User: The target is a BspA family leucine-rich repeat surface protein from Vibrio, possibly a single domain of it: ISAWNMSNAQTVMNMFAGARKFNQNISAWNMSNVNHFGNMFQETLAFNQDISGWDMSSGQNFSGMFQNAYAFNQDISAWNVSSGIYFNNMFKAANAFNQDISSWDVAAAASWYDFNFASSLASENIPAKFR

The starting design is a 66-residue minibinder: MSDELRAMLEVVAEAHAADGDPHYTVTLIDKDGDSFTVSLDGVDEASVQRFLDDADRKLAEMEARK

Predicted complex (target, then binder):
Amino acid sequence: ISAWNMSNAQTVMNMFAGARKFNQNISAWNMSNVNHFGNMFQETLAFNQDISGWDMSSGQNFSGMFQNAYAFNQDISAWNVSSGIYFNNMFKAANAFNQDISSWDVAAAASWYDFNFASSLASENIPAKFR
Amino acid sequence: MSDELRAMLEVVAEAHAADGDPHYTVTLIDKDGDSFTVSLDGVDEASVQRFLDDADRKLAEMEARK
Repeated sequence: ISAWNMSNAQTVMNMFAGARKFNQNISAWNMSNVNHFGNMFQETLAFNQDISGWDMSSGQNFSGMFQNAYAFNQDISAWNVSSGIYFNNMFKAANAFNQDISSWDVAAAASWYDFNFASSLASENIPAKFR
Repeated sequence: MSDELRAMLEVVAEAHAADGDPHYTVTLIDKDGDSFTVSLDGVDEASVQRFLDDADRKLAEMEARK
């Protein structure tokens, strides 16, 4: 898949939600202007492609982005989430994910309830603000 | 619409079609707050093609109004 310029799109909310078999390589997608990632991979049971290269710096809403994403375990510690406001449920029930994201700048976050509830993501691996 | 956006929407439509859920709706909103919505109403190739053609038409209509 060639790189996509999303200058005409600001949201990918729910884009693959419930697509249980989805696992195509979308690493080349250009996410640099996207603000809303809510539930993008919710209930994607097979998805585990390397999206660590995505530019997340415009992202504001990450709520539920990997909720019930049972296979995802890519190292996204380098993501710039400093614009993030909503982190609720982001890794809730993410049963494979346990990467160290404690370095994420979450100073702007307004809510994060259930951020890693019922997941494999260890408390030492989440931002201190969210513990 | 651009070849890149069409390819991305095809990936999305195929993901939901392969899951066997014939009713998927996407809304894309640009920086100006203008939007379009298209629905996938089937799981076969013809349904995916109609989804993509409808997105192309709606995007062209949205751009013509600017």

What does the site look like?

Model: It is mostly loops, with several aromatic side chains. On the binder's first helix, Glu4, Leu5 and Met8 meet target Trp4, while Val11, Val12 and Ala15 cover a patch formed by target Met15, Phe16, Phe22 and Trp29. Binder His16 and Tyr24 hydrogen-bond to the backbone of target Met15, and binder Asp19 forms a salt bridge with target Arg20. All structures and outcomes here come from computation, not experiment.

User: What happens with V12I and H16R as the first step?

Model: Predicted binding is weaker, so the start remains the current lead. Binder Val12 and His16 both engage target Met15 and Phe16, but the variant cannot be placed reliably. Larger side chains may crowd this patch, though either swap could be responsible.

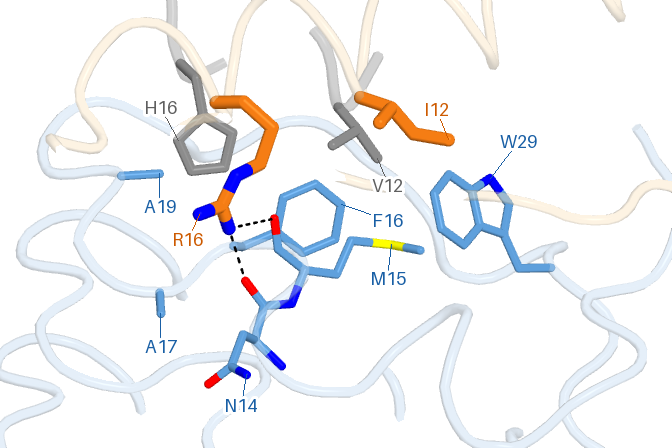
H16R and V12I near target Met15 and Phe16, with old side chains gray, new ones orange and target residues blue. Each close-up shows one of several predicted models, with close polar atoms joined by dashes; only those that persist from model to model count as bonds in the text.

User: What about E4V, H16M and Y24D?

Model: The modelled interface deteriorates sharply, leaving no trustworthy pose. Besides replacing a neighbor of target Trp4, these swaps remove both side chains that hydrogen-bond to the target's Met15 backbone, a plausible cause.

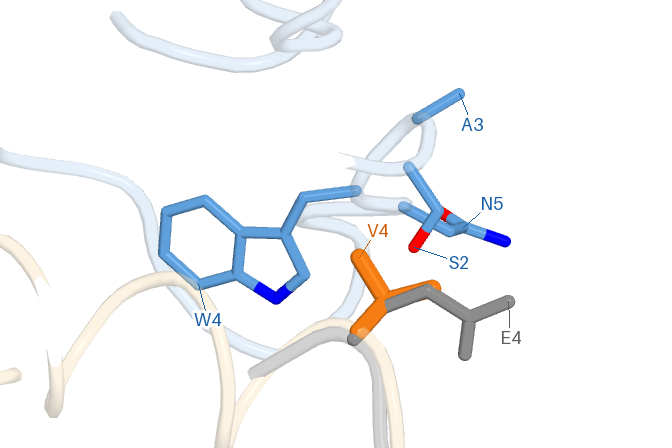
E4V near target Trp4 and Asn5, with the variant laid onto the earlier design's pose.

User: And K31R with E63L?

Model: This pair is expected to help, and it becomes the current lead. In a binder loop, Lys31 only grazes target Ser7 and Gln10, whereas Arg31 rests against Gln10. On the binder's second helix, Glu63 has no lasting contact, but Leu63 reaches target Trp4, whose ring should suit a nonpolar neighbor. Binder Asp30 gains contact with that tryptophan as Met8 loses it, and binder Leu5 picks up target Asn5. Either swap could supply the gain.

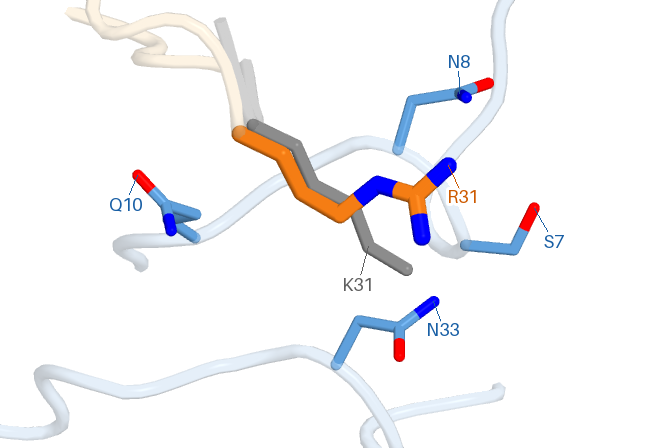
K31R beside target Ser7 and Gln10.

User: How do D19S and I29R fare on that background?

Model: Predicted affinity is about the same, and neither is kept. Binder Ser19 gives up the salt bridge to target Arg20, but holds its backbone and adds a hydrogen bond to that of target Lys21. On the binder's first strand, Arg29 loses isoleucine's contact with target Thr11 while retaining the backbone bond to target Gln10. The salt bridge appears dispensable.

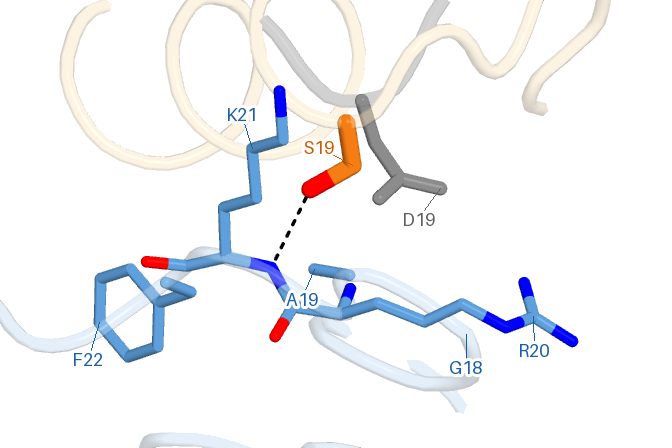
D19S beside target Ala19, Arg20 and Lys21.

User: What do L5E and V12Y do?

Model: They are expected to hurt greatly, and no dependable pose emerges. Binder Leu5 lies against target Trp4 and Asn5, and binder Val12 against target Met15 and Phe16. A charge at the first spot or a bulky ring at the second could disrupt nonpolar packing.

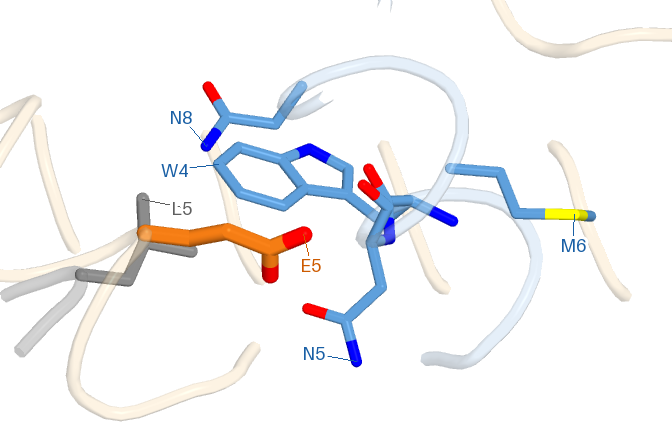
L5E near target Trp4 and Asn5.

User: How about Y24A and L59K?

Model: Predicted affinity is far lower, with the binder's placement uncertain. Alanine cannot make binder Tyr24's hydrogen bond to target Met15, and lysine brings a charge where binder Leu59 touches target Trp4. Both may contribute.

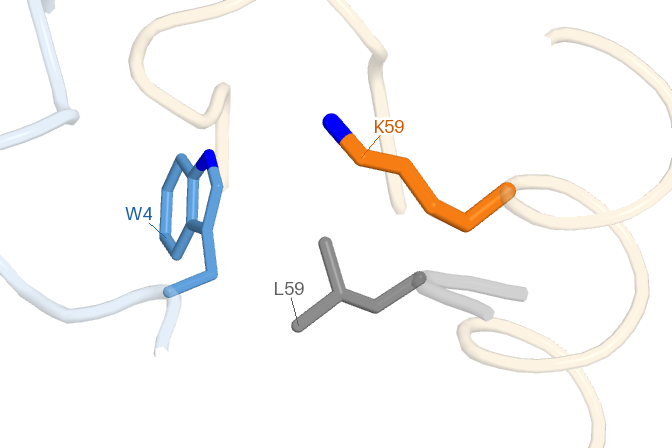
L59K near target Trp4, with the variant laid onto the earlier design's pose.

User: And R31Q with L59F?

Model: Predicted binding is essentially unchanged, so the current lead stays. Binder Gln31 lets go of target Gln10, and binder Phe59 of target Trp4. Hydrogen bonds from binder Ser2 and Ile29 also disappear, but binder Leu28 and Ile29 gain packing with target Thr11 and Gln10, respectively, which may compensate.

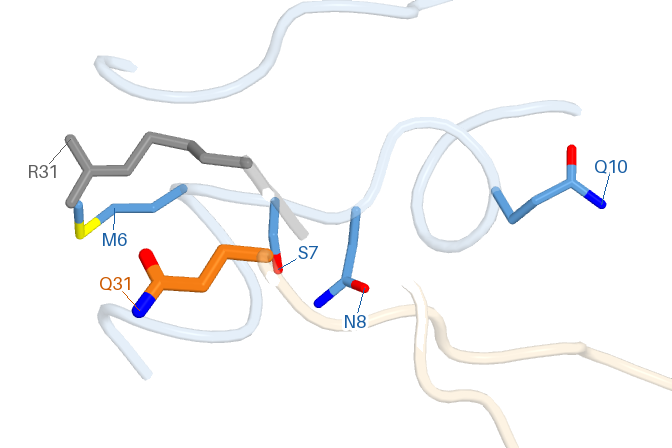
R31Q near target Asn8 and Gln10.

User: What comes of S2V and I29F?

Model: The modelled interface deteriorates. Binder Ser2 hydrogen-bonds to the backbone of target Trp4, whereas valine merely brushes the target. Binder Phe29 keeps isoleucine's contacts with target Gln10 and Thr11, and binder Leu5 loses target Asn5. The missing hydroxyl is a possible cause, but this step does not isolate it.

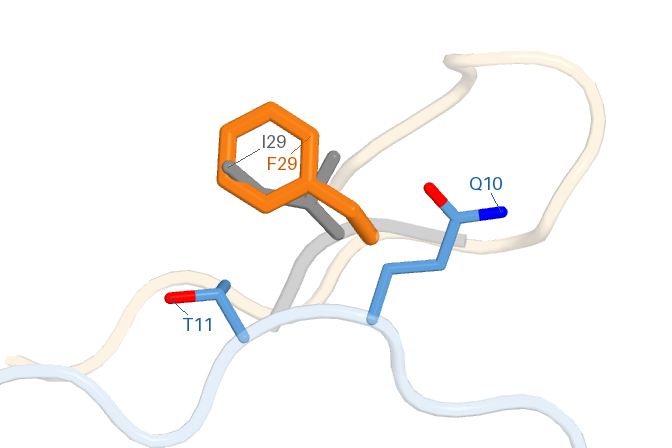
I29F beside target Gln10 and Thr11.

User: What about D19E and L59V?

Model: Predicted affinity holds roughly level, and the swaps are not carried forward. Binder Glu19 preserves the salt bridge to target Arg20 and adds a bond to the target's Lys21 backbone. The shorter binder Val59 no longer reaches target Trp4. Binder Ser2's hydrogen bond and Arg31's contact with target Gln10 also go, so neither seems essential.

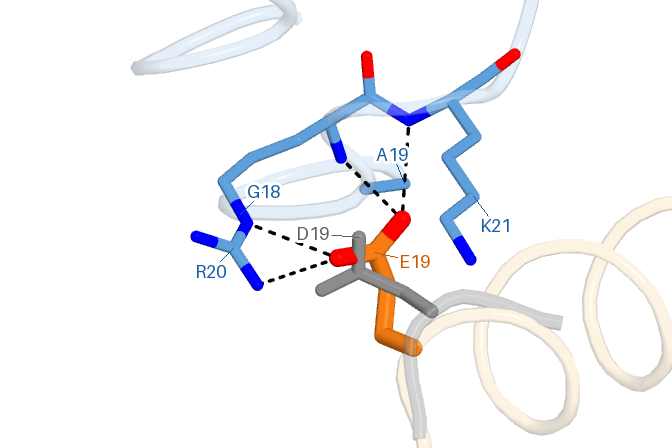
D19E beside target Arg20 and Lys21.

User: Suppose the swaps are E4D, H16Y and Y24L?

Model: Predicted binding is much weaker, and the complex has no reliable arrangement. Binder Glu4 only skims target Asn5 in the current lead, so suspicion falls more on replacing binder His16 and Tyr24, the partners of the target's Met15 backbone.

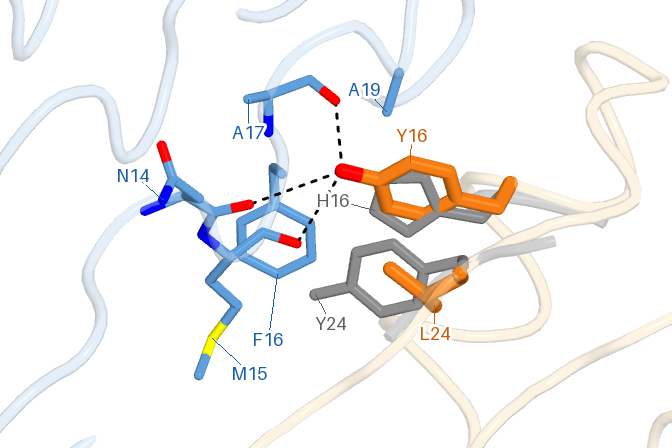
H16Y and Y24L near target Met15 and Phe16.

User: And D19S with V26L?

Model: The modelled interface improves, making this the current lead. Binder Val26, on the first strand, has no steady contact, but the longer leucine reaches target Met15, and binder Tyr24 now leans on that residue too. Binder Ser19 again trades the salt bridge for an added backbone bond, while binder Leu5 and Arg31 lose target Asn5 and Gln10. Since D19S is neutral alongside I29R, the nonpolar packing from V26L is the likelier explanation.

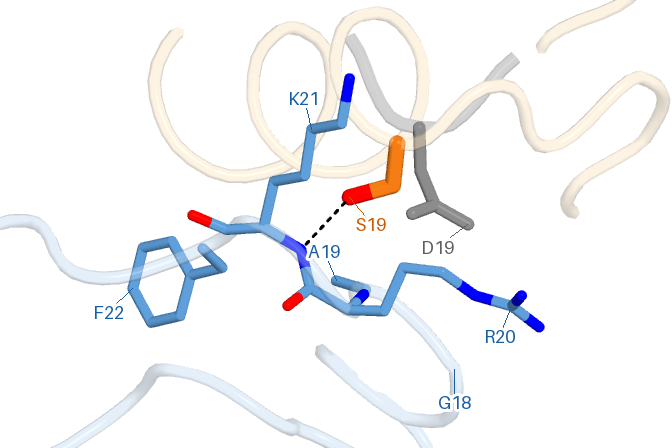
D19S near target Ala19, Arg20 and Lys21.

User: How do S2A, A18L and L59F fare?

Model: They are expected to hurt badly. Binder Ala2 touches target Ala3 but lacks serine's hydrogen bond to target Trp4. Binder Leu18 meets target Lys21 more fully than alanine does, and binder Phe59 stays against target Trp4. These contacts do not explain so large a drop.

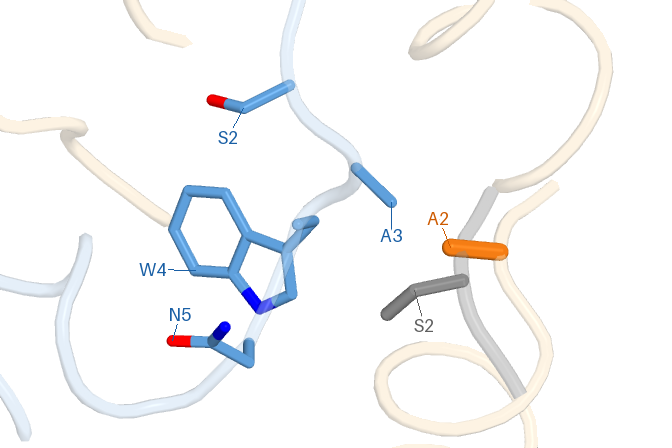
S2A beside target Ala3 and Trp4.

User: What about A15L and Y24F?

Model: Predicted affinity is much lower, and the binder finds no convincing position. Binder Ala15 sits against target Phe16 and Phe22, where leucine may not fit. Phenylalanine lacks the hydroxyl through which binder Tyr24 bonds to the backbone of target Asn14 and Met15. Either change could account for the drop.

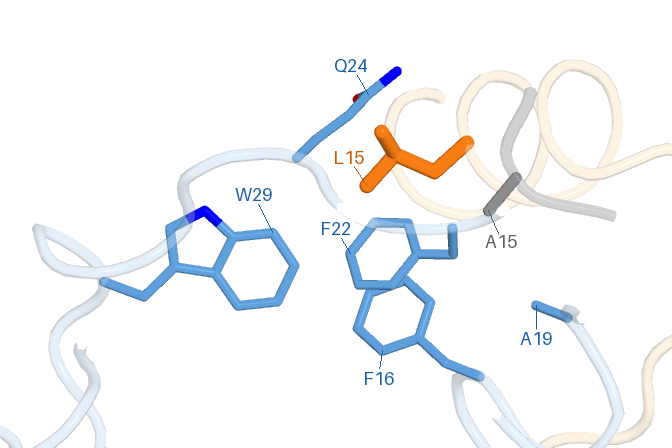
A15L near target Phe16 and Phe22.

User: What happens with S2D and R31K?

Model: Predicted binding is about as strong as before, and the current lead stands. Binder Asp2 hydrogen-bonds to target Asn5 instead of Trp4, which gains a bond from binder Asp30. Binder Arg31, by now backbone-bonded to target Asn8 and touching Asn33, gives way to a lysine against target Gln10. The exchanges seem to balance.

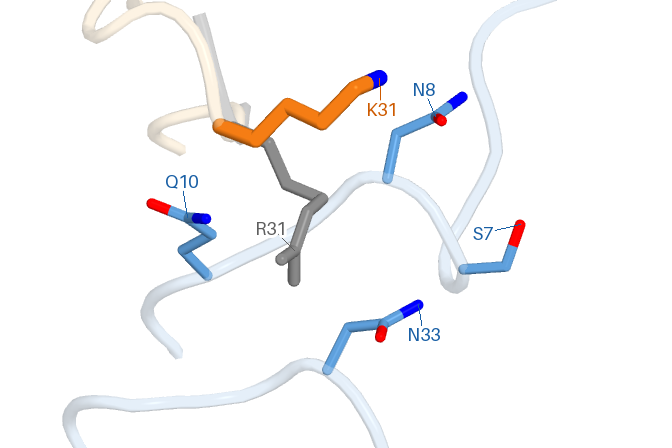
R31K near target Asn8, Gln10 and Asn33.

User: And S19E with D30L?

Model: This pair is expected to hurt. Binder Glu19 restores the salt bridge to target Arg20, and binder Leu30 touches target Trp4 as aspartate does, so their own contacts do not explain the result. Elsewhere, binder Leu26 loses target Met15, which may matter.

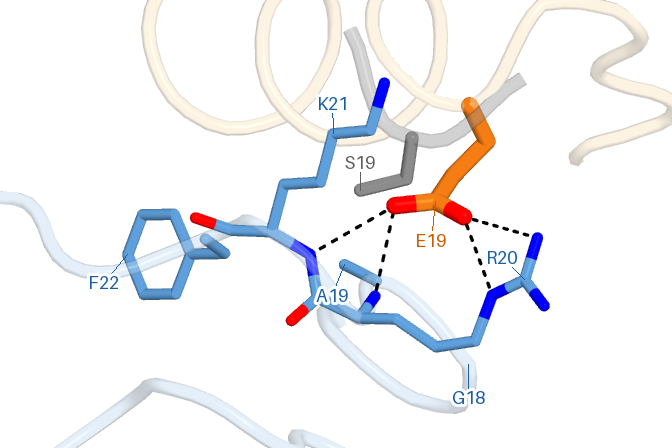
S19E beside target Arg20 and Lys21.

User: What do E14Q, D21N and I29R do?

Model: Predicted affinity is higher, and all three swaps join the current lead. In a binder loop, Asp21 has no lasting contact, whereas Asn21 hydrogen-bonds to the backbone of target Gly18, plausibly because its amide can act as a donor. Binder position 14 stays off the target, and binder Arg29 keeps the backbone bond to target Gln10 but loses Thr11. Binder Leu5, Arg31 and Phe36 gain contact with target Asn5, Gln10 and Trp4, respectively. The new hydrogen bond may contribute, though no swap is isolated.

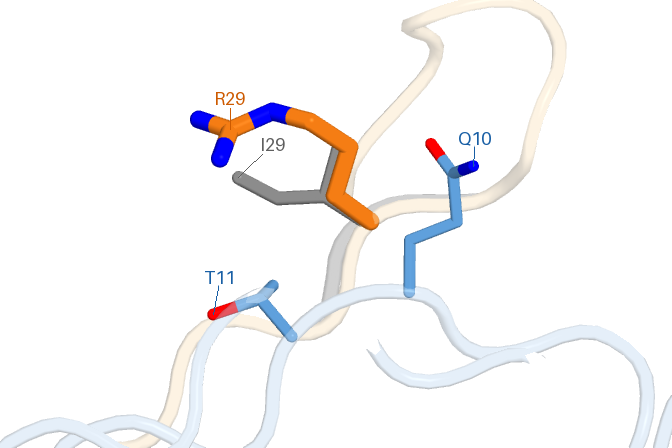
I29R beside target Gln10 and Thr11.

User: Which design comes out best overall?

Model: That one, with far stronger predicted binding than the start. It carries E14Q, D19S, D21N, V26L, I29R, K31R and E63L: MSDELRAMLEVVAQAHAASGNPHYTLTLRDRDGDSFTVSLDGVDEASVQRFLDDADRKLAEMLARK

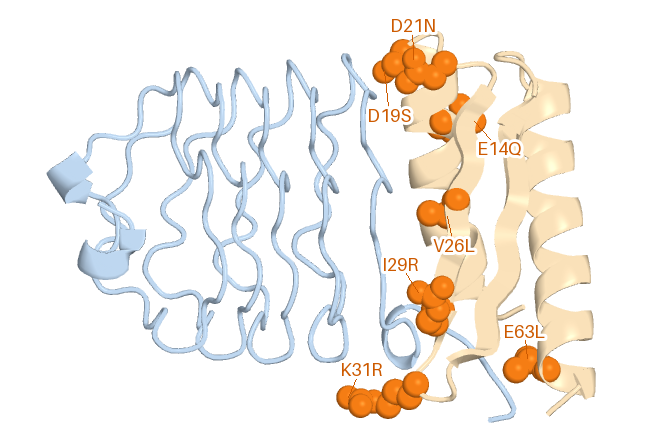
The whole final complex, with the target pale blue, the binder pale orange and side chains that differ from the start as orange spheres.

User: What does this target want from a binder?

Model: The predictions favor nonpolar cover for two regions. Target Trp4 is surrounded by binder Leu5, Leu28, Phe36, Leu59, Met62 and Leu63. The patch around target Met15 and Phe16 takes compact side chains at binder Val11, Val12 and Ala15, flanked by Met8 and Leu26.

They also favor polar side chains that bond to the target's backbone: binder His16 and Tyr24 above all, then Ser19 and Asn21. Binder position 29 bonds through its own backbone and accepts isoleucine or arginine, and the salt bridge to target Arg20 appears optional.

They disfavor replacing binder His16 or Tyr24, enlarging positions 12 or 15, and putting a charge at 5 or 59. Each of those swaps comes with others, so the individual blame remains an inference.